Student: The target is a CheW-like domain-containing protein from Gammaproteobacteria: MAQLPSDISSLLIPMQGRPWMVPNIVVAEVIPLRQPDRPGHGPEWLLGWLSWRDQQIPLLSFEKLNESGQVTIGQDARIAVLNTVASKAPFYAVIVQGIPRLMKVAKDDPVEEPVDTGPAEAMYIQVGGDLAVIPDLDAIEGAVAGLQKPA

The starting nanobody, numbered sequentially, is: QVQLQESGGGLVQAGDSLRLSCTTSGSTFDIYAMGWFRQAPGEEREFGASIDNGGGTKYADSVKGRFTISRDNAKNTVYLQMNSLKAEDTAVYYCAADLFFPSDRAEEYDYWGQGTQVTVSS

Structure prediction before any mutation:
């Protein structure tokens, strides 16, 4: 009997607000919080540039990009380096508020929650009694694509 | 991109109090750790106090108990309240900013203000 395609490996990623829910392949690496190697110039959500695997990648504040107000950096904060969904787009990094947790999510378990989204949020969902947000990865990648790399 | 401007310096007598302010431009102040350093003539910059973005503070032994650092993220401002001032507190006081982590070492800070003179006469 063929196995039913029932579960999606997802990451629940702590954020200042509701946690992100993304497929596990979205996260390339989680590294300790550290100061960017080069300062950011341009939009306020660009915190600076990291040297990662011989590349300069932008470090973002999702909360500033999403216009979510004041940001507090917790003791458990990390940097998540993200794969892009568009081929050949560069990697980028975001501050997250803890270590992502792996979870298996059945295709029918998430229930969309009708909550107004910020400019970088796609939707809110209920999963396992918890409210999470699916980030708008296309919007975030679009903002990243507009950045000028440092010289 | 972060611009810092100190104010509140001046001439006071020993035993007096003085409050320094440092304002920043932009909405990212809340992510920065902030520090106050001071430099007397002919000396290197010396750590005074630091405050992380969550309000945790650290002080040099020479000012502990007399100086208080605080921040108001809504006003993009960090303060240094200086009580019981002594002649040896005479210096140019600099505000500094660093992303995420406060430090007691001046070389760790990327952004600096122009400084404000504090002179304590005996």
């Amino acid at each position: 009997m063929a196995q039913l395609p029932s579960d999606i490996s997802s990451l629940l990623i702590p954020m200042q607000g509701r946690p992100w829910m993304v497929p596990n392949i979205v996260v390339a690496e989680v590294i300790p919080l550290r100061q960017p190697d080069r300062p950011g110039h341009g939009p306020e959500w660009l915190l600076g540039w990291l040297s990662w695997r011989d590349q300069q990648i932008p470090l973002l504040s999702f909360e500033k990009l999403n216009e979510s107000g004041q940001v507090t950096i917790g003791q458990d904060a990390r940097i998540a380096v993200l794969n892009t969904v568009a081929s050949k787009a560069p990697f980028y990094a975001v501050i997250v508020q803890g270590i992502p947790r792996l979870m298996k999510v059945a295709k029918d378990d998430p229930v969309e929650e009708p909550v107004d989204t910020g400019p970088a949020e796609a939707m809110y969902i209920q999963v396992g009694g918890d409210l999470a947000v699916i980030p708008d990865l296309d919007a975030i990648e679009g903002a990243v694509a507009g950045l000028q790399k440092p010289a | 991109q972060v611009q810092l401007q100190e104010s509140g310096g001046g001439l006071v007598q020993a035993g007096d109090s003085l409050r320094l302010s440092c304002t920043t431009s932009g909405s990212t102040f809340d992510i920065y750790a902030m520090g106050w350093f001071r430099q007397a003539p002919g000396e290197e910059r010396e750590f005074g106090a630091s405050i992380d973005n969550g309000g945790g503070t650290k002080y040099a032994d020479s000012v502990k108990g007399r100086f208080t650092i605080s921040r108001d993220n809504a006003k993009n401002t960090v303060y240094l309240q200086m009580n019981s001032l002594k002649a040896e507190d005479t210096a140019v006081y600099y505000c500094a900013a660093d992303l995420f982590f406060p430090s007691d070492r001046a070389e760790e800070y990327d952004y600096w203000g122009q400084g404000t003179q504090v002179t304590v006469s005996s």

Tutor: All structures and binding effects here are model predictions, so experiments might show something different.

Student: What happens with D98→G and D110→G in the binder's CDR3?

Tutor: The candidate scores below the starting design. Both aspartates hydrogen-bond to target Q35, and glycine has no side chain to do so. Binder I31 also loses contact with target I73. Either substitution could be responsible.

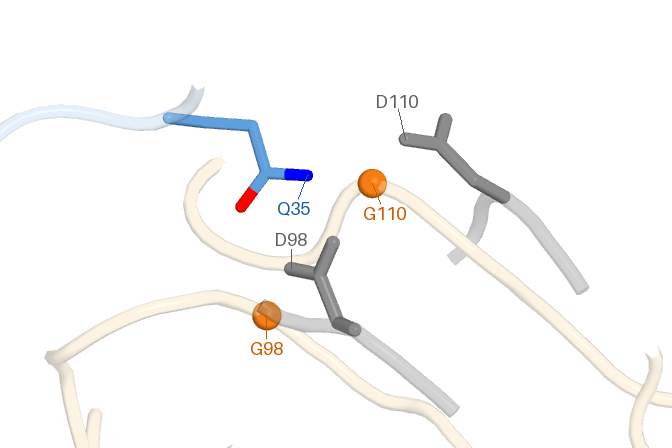
D98→G and D110→G beside target Q35, with old side chains gray, new ones orange and target residues blue. Only one of the repeated predictions is pictured each time, with dashes for its possible hydrogen bonds; a bond that most other predictions lack is treated as absent in the text.

Student: And L99→Y, in the same loop?

Tutor: That is a predicted loss. The leucine rests against target P36 and L47, while the tyrosine version finds no reliable placement. The larger ring may be hard to accommodate.

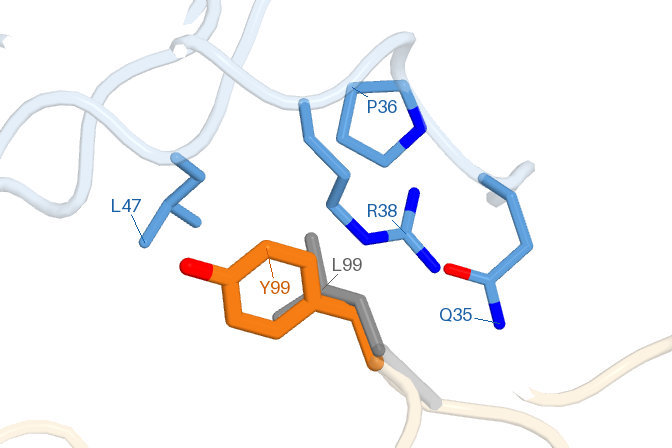
L99→Y with target Q35, P36, R38 and L47.

Student: What about L99→E?

Tutor: It is predicted to weaken binding greatly, and the binding position is again uncertain. A charge probably suits the nonpolar P36 and L47 patch poorly.

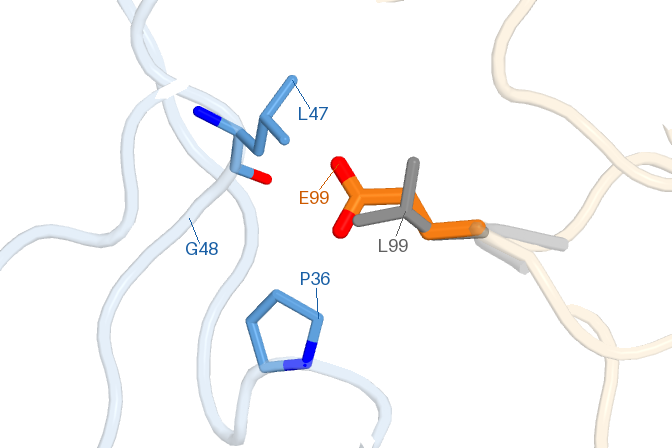
L99→E, overlaid on the earlier pose, with target P36, L47 and G48.

Student: How does N53→S in CDR2 fare?

Tutor: It comes out ahead in the prediction and becomes the working design. Asparagine hydrogen-bonds to the target backbone at V71 and I73. Serine keeps only the I73 bond and still nestles against that residue, while binder T28 gains contact with target K64. A smaller polar group may fit this backbone more comfortably.

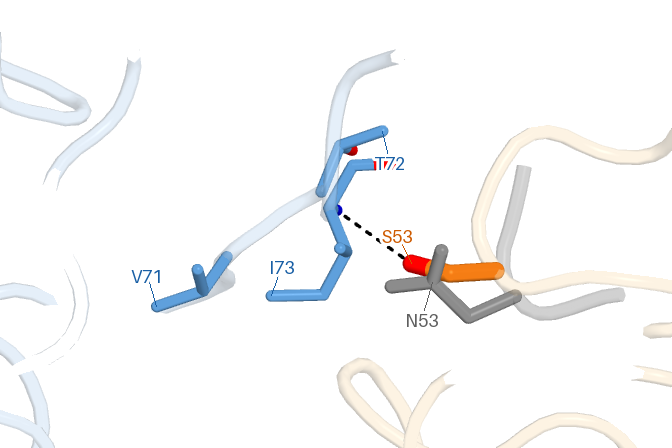
N53→S with target V71, T72 and I73.

Student: With S53 in place, what does L99→Y do?

Tutor: The modelled interaction gets weaker. Tyrosine touches target P36 and L47 as leucine does, and binder D110 gains a salt bridge to target R38. But in CDR1, S27 loses its backbone hydrogen bond to target E44 and T28 leaves target K64, which may outweigh the gain.

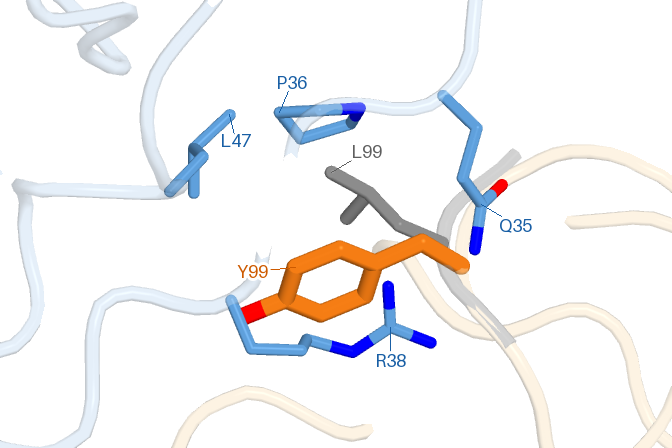
L99→Y with target Q35, P36, R38 and L47.

Student: Suppose D30→M in CDR1 accompanies L99→F.

Tutor: The pair scores far below the working design, with no dependable pose. Binder D30 forms a salt bridge with target K64 and a hydrogen bond to the V71 backbone, and methionine can replace neither. That is a plausible cause, though the bulkier F99 could contribute.

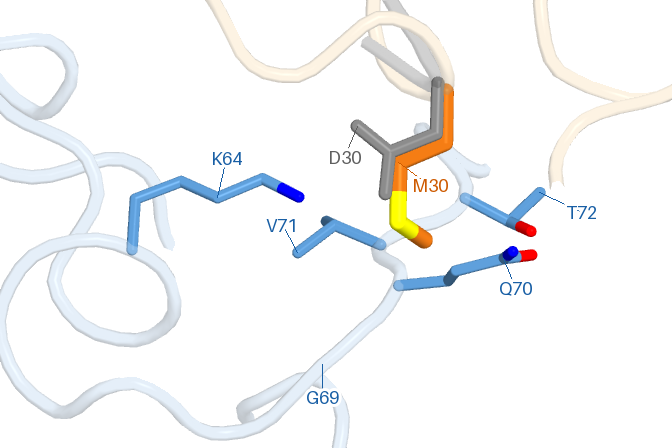
D30→M, overlaid on the earlier pose, with target K64, G69, Q70, V71 and T72.

Student: What of S53→D with Y111→W in CDR3?

Tutor: This candidate falls behind in the prediction, and the nanobody docks differently. Position 53 gives up its bond to target I73 and only grazes Q35, while position 111 moves from target R38 to T72. With the whole pose altered, neither substitution can be singled out.

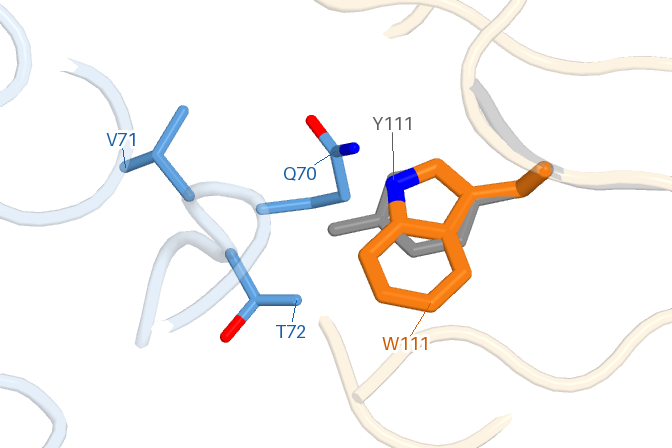
Y111→W with target Q70, V71 and T72, the old binder overlaid on the new pose.

Student: And F101→L alone, in CDR3?

Tutor: A predicted loss. Phenylalanine lies against target L33 and R34, whereas leucine makes no lasting contact, and binder T28 slips off target K64. In this version of the loop, the smaller side chain seems to fall short.

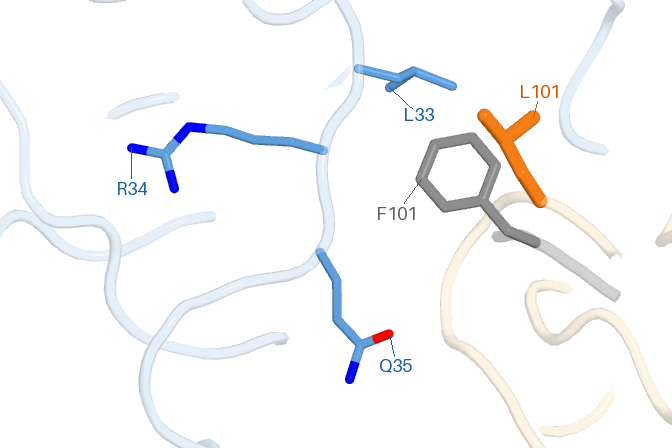
F101→L with target L33, R34 and Q35.

Student: How about G56→S in CDR2 with D98→R?

Tutor: Together they are predicted to strengthen binding, so both enter the working design. Arginine leans on target Q35 where aspartate makes a hydrogen bond, and position 56 has no stable contact either way. Binder F100 gains target L47, while F101 loses target R34. These shifts don't clearly explain the improvement or show which substitution drives it.

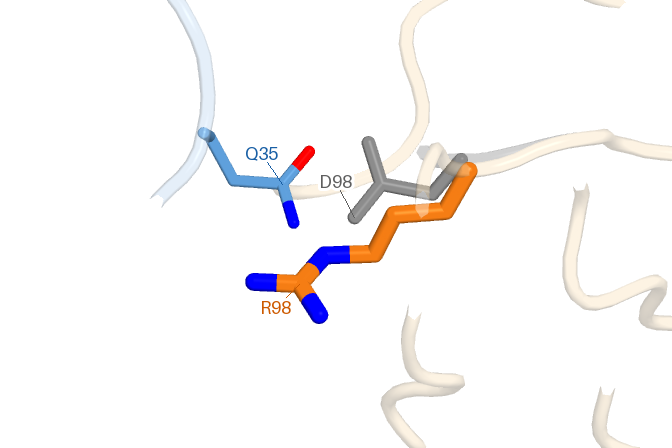
D98→R with target Q35.

Student: What does L99→Y do on this background?

Tutor: It scores below the working design. Tyrosine keeps the backbone hydrogen bond to target Q35 and the P36 contact, and also presses on L47 and bonds to its backbone. The interface looks richer, so the contacts don't account for the loss.

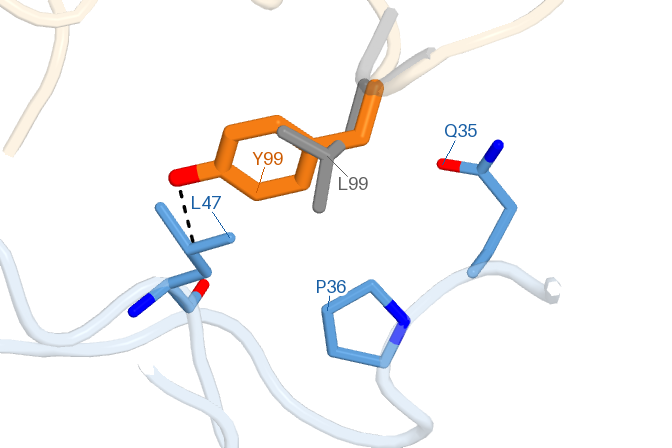
L99→Y with target Q35, P36 and L47.

Student: And if L99→Y comes with I31→V in CDR1?

Tutor: The modelled interaction gets much weaker. Position 31 trades target K64 for L47, and Y99 lacks the backbone bond to target Q35. Binder R98 and D110 bond to Q35 instead, but T28 loses target E44 and K64. Since tyrosine alone costs less, valine appears to add to the damage, perhaps by unsettling CDR1.

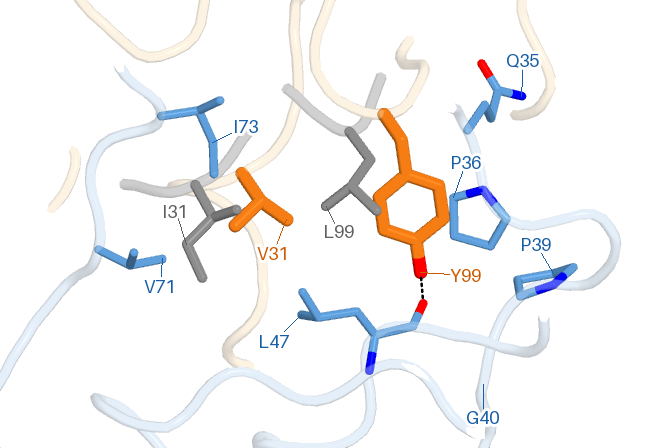
L99→Y and I31→V with target Q35, P36, P39, G40, L47, V71 and I73.

Student: What about L99→Y with F101→L?

Tutor: This is a predicted gain, and the pair joins the working design. Y99 exchanges target P36 for R38 and L47, with hydrogen bonds to Q35 and the L47 backbone. Where F101 touches only target L33, L101 reaches L33, R34 and Q35, bonding to Q35 through its backbone. Binder S56 now hydrogen-bonds to target Q75, though S27 and T28 lose some contacts.

Each substitution loses alone, F101→L on an earlier background, so they seem to cooperate. The smaller leucine may let the loop settle around the tyrosine.

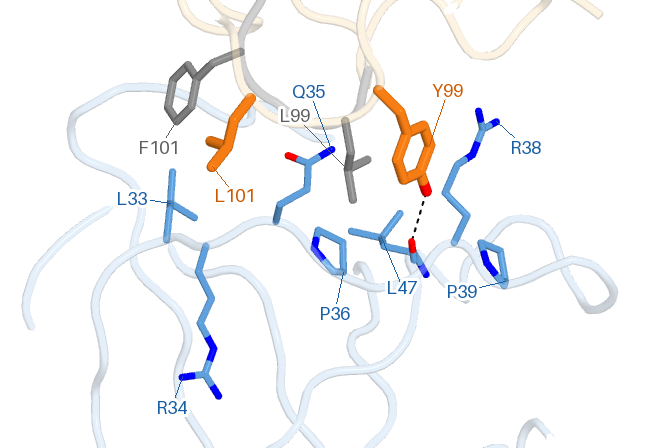
L99→Y and F101→L with target L33, R34, Q35, P36, R38, P39 and L47.

Student: How do D30→T and L101→W fare?

Tutor: They come out far behind in the prediction, without a trustworthy pose. Threonine cannot form the salt bridge to target K64, and tryptophan may crowd leucine's place along target L33 to Q35. Either could be the cause.

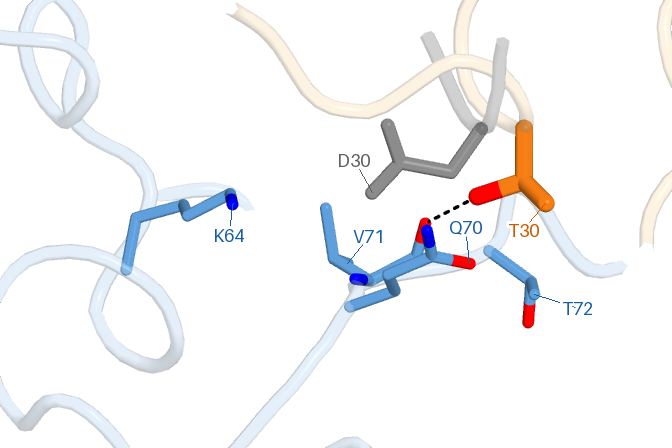
D30→T with target K64, Q70, V71 and T72.

Student: And D52→E in CDR2 with Y99→L?

Tutor: A large predicted loss. Aspartate only brushes target I73 to Q75, and glutamate holds no contact. L99 returns to target P36 but gives up R38 and the L47 backbone bond. Binder S56 leaves target Q75 as S27 and T28 regain their contacts. This fits cooperation between Y99 and L101, although E52 may share the blame.

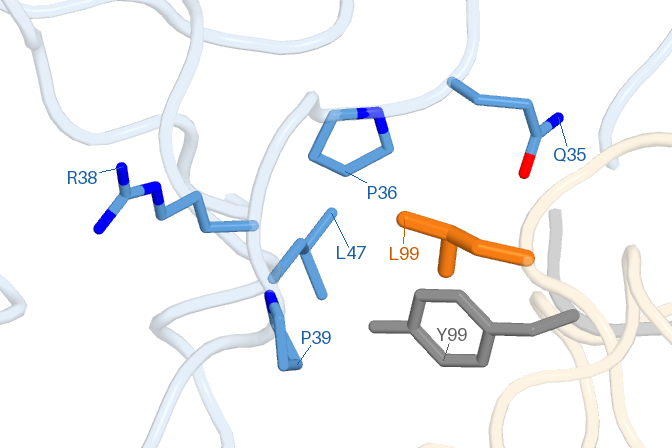
Y99→L with target Q35, P36, R38, P39 and L47.

Student: What happens when D30→T is paired with R98→N?

Tutor: Binding is predicted to weaken sharply, and no clear pose emerges. Binder R98 hardly meets target Q35 by now, so suspicion falls on losing the salt bridge to target K64, though arginine could matter for loop shape.

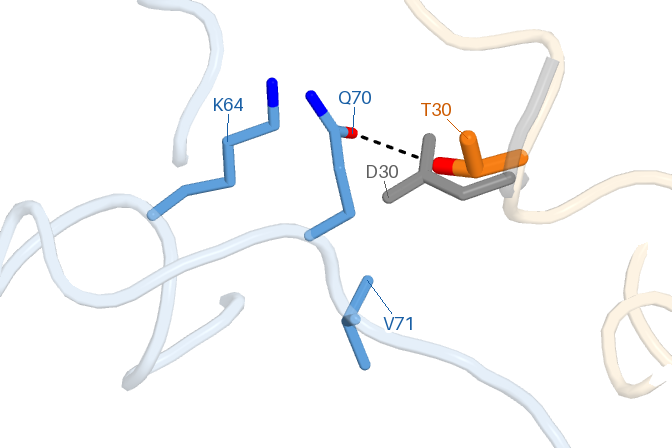
D30→T with target K64, Q70 and V71.

Student: What about L101→F with Y111→F?

Tutor: The candidate scores well below the working design. F101 keeps target L33 but turns toward I73 and G74, losing R34 and the Q35 bond. Position 111 shifts from skimming target R38 to touching P39. Binder Y99 loses target R38, and S56 loses target Q75. The ring at 101 may disrupt the arrangement around Y99, but its effect isn't isolated.

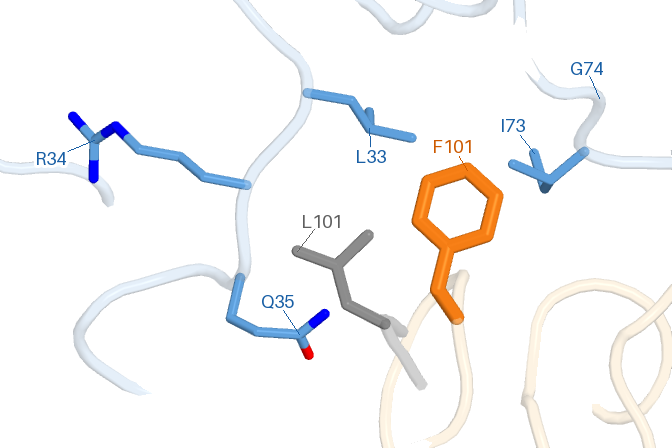
L101→F with target L33, R34, Q35, I73 and G74.

Student: And G54→D with S56→F, both in CDR2?

Tutor: The modelled interaction gets far weaker, and its geometry is uncertain. Glycine lies close to target T72 to G74, where aspartate may not fit, and phenylalanine cannot make serine's hydrogen bond to target Q75.

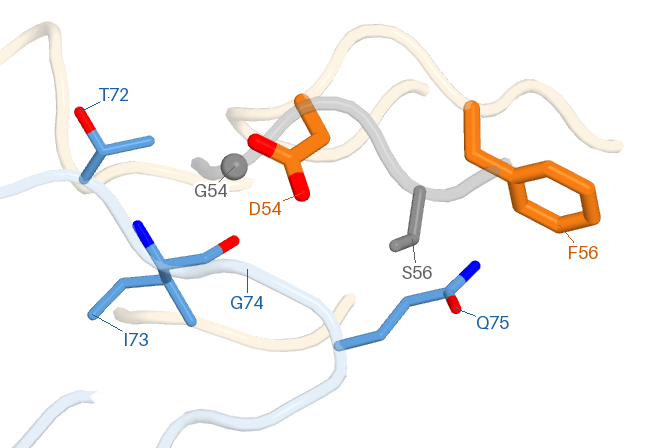
G54→D and S56→F with target T72, I73, G74 and Q75.

Student: Which design is best overall?

Tutor: The one carrying N53→S, G56→S, D98→R, L99→Y and F101→L, which scores far above the start and has a confidently predicted interface: QVQLQESGGGLVQAGDSLRLSCTTSGSTFDIYAMGWFRQAPGEEREFGASIDSGGSTKYADSVKGRFTISRDNAKNTVYLQMNSLKAEDTAVYYCAARYFLPSDRAEEYDYWGQGTQVTVSS

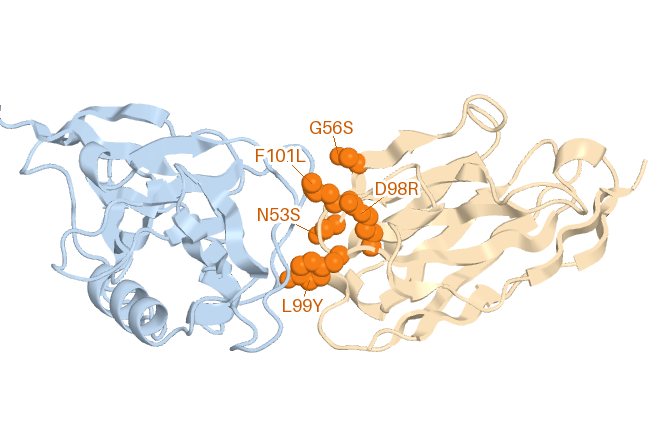
The final complex, with the target pale blue, the binder pale orange and side chains that differ from the start as orange spheres.

Student: So what does this target want from a binder?

Tutor: The predictions favor a largely hydrophobic CDR3 core. Binder F100, never varied here, contacts target R34 to P36 and the nonpolar L47, L59, I73 and I95. Beside it, tyrosine at 99 and leucine at 101 are favored as a pair, both bonding to target Q35 through their backbones.

In CDR1, the predictions favor aspartate at 30 for target K64 and isoleucine at 31 against target L47 and K64, while Y32 hydrogen-bonds to target R38. In CDR2, they favor small polar residues, with S53 at the backbone of target I73 and S56 at target Q75.

They disfavor glutamate at 99, and either half of the Y99 and L101 pair alone. Replacing D30, restoring an aromatic at 101 and enlarging 54 and 56 also look costly, though each appears only in combined substitutions.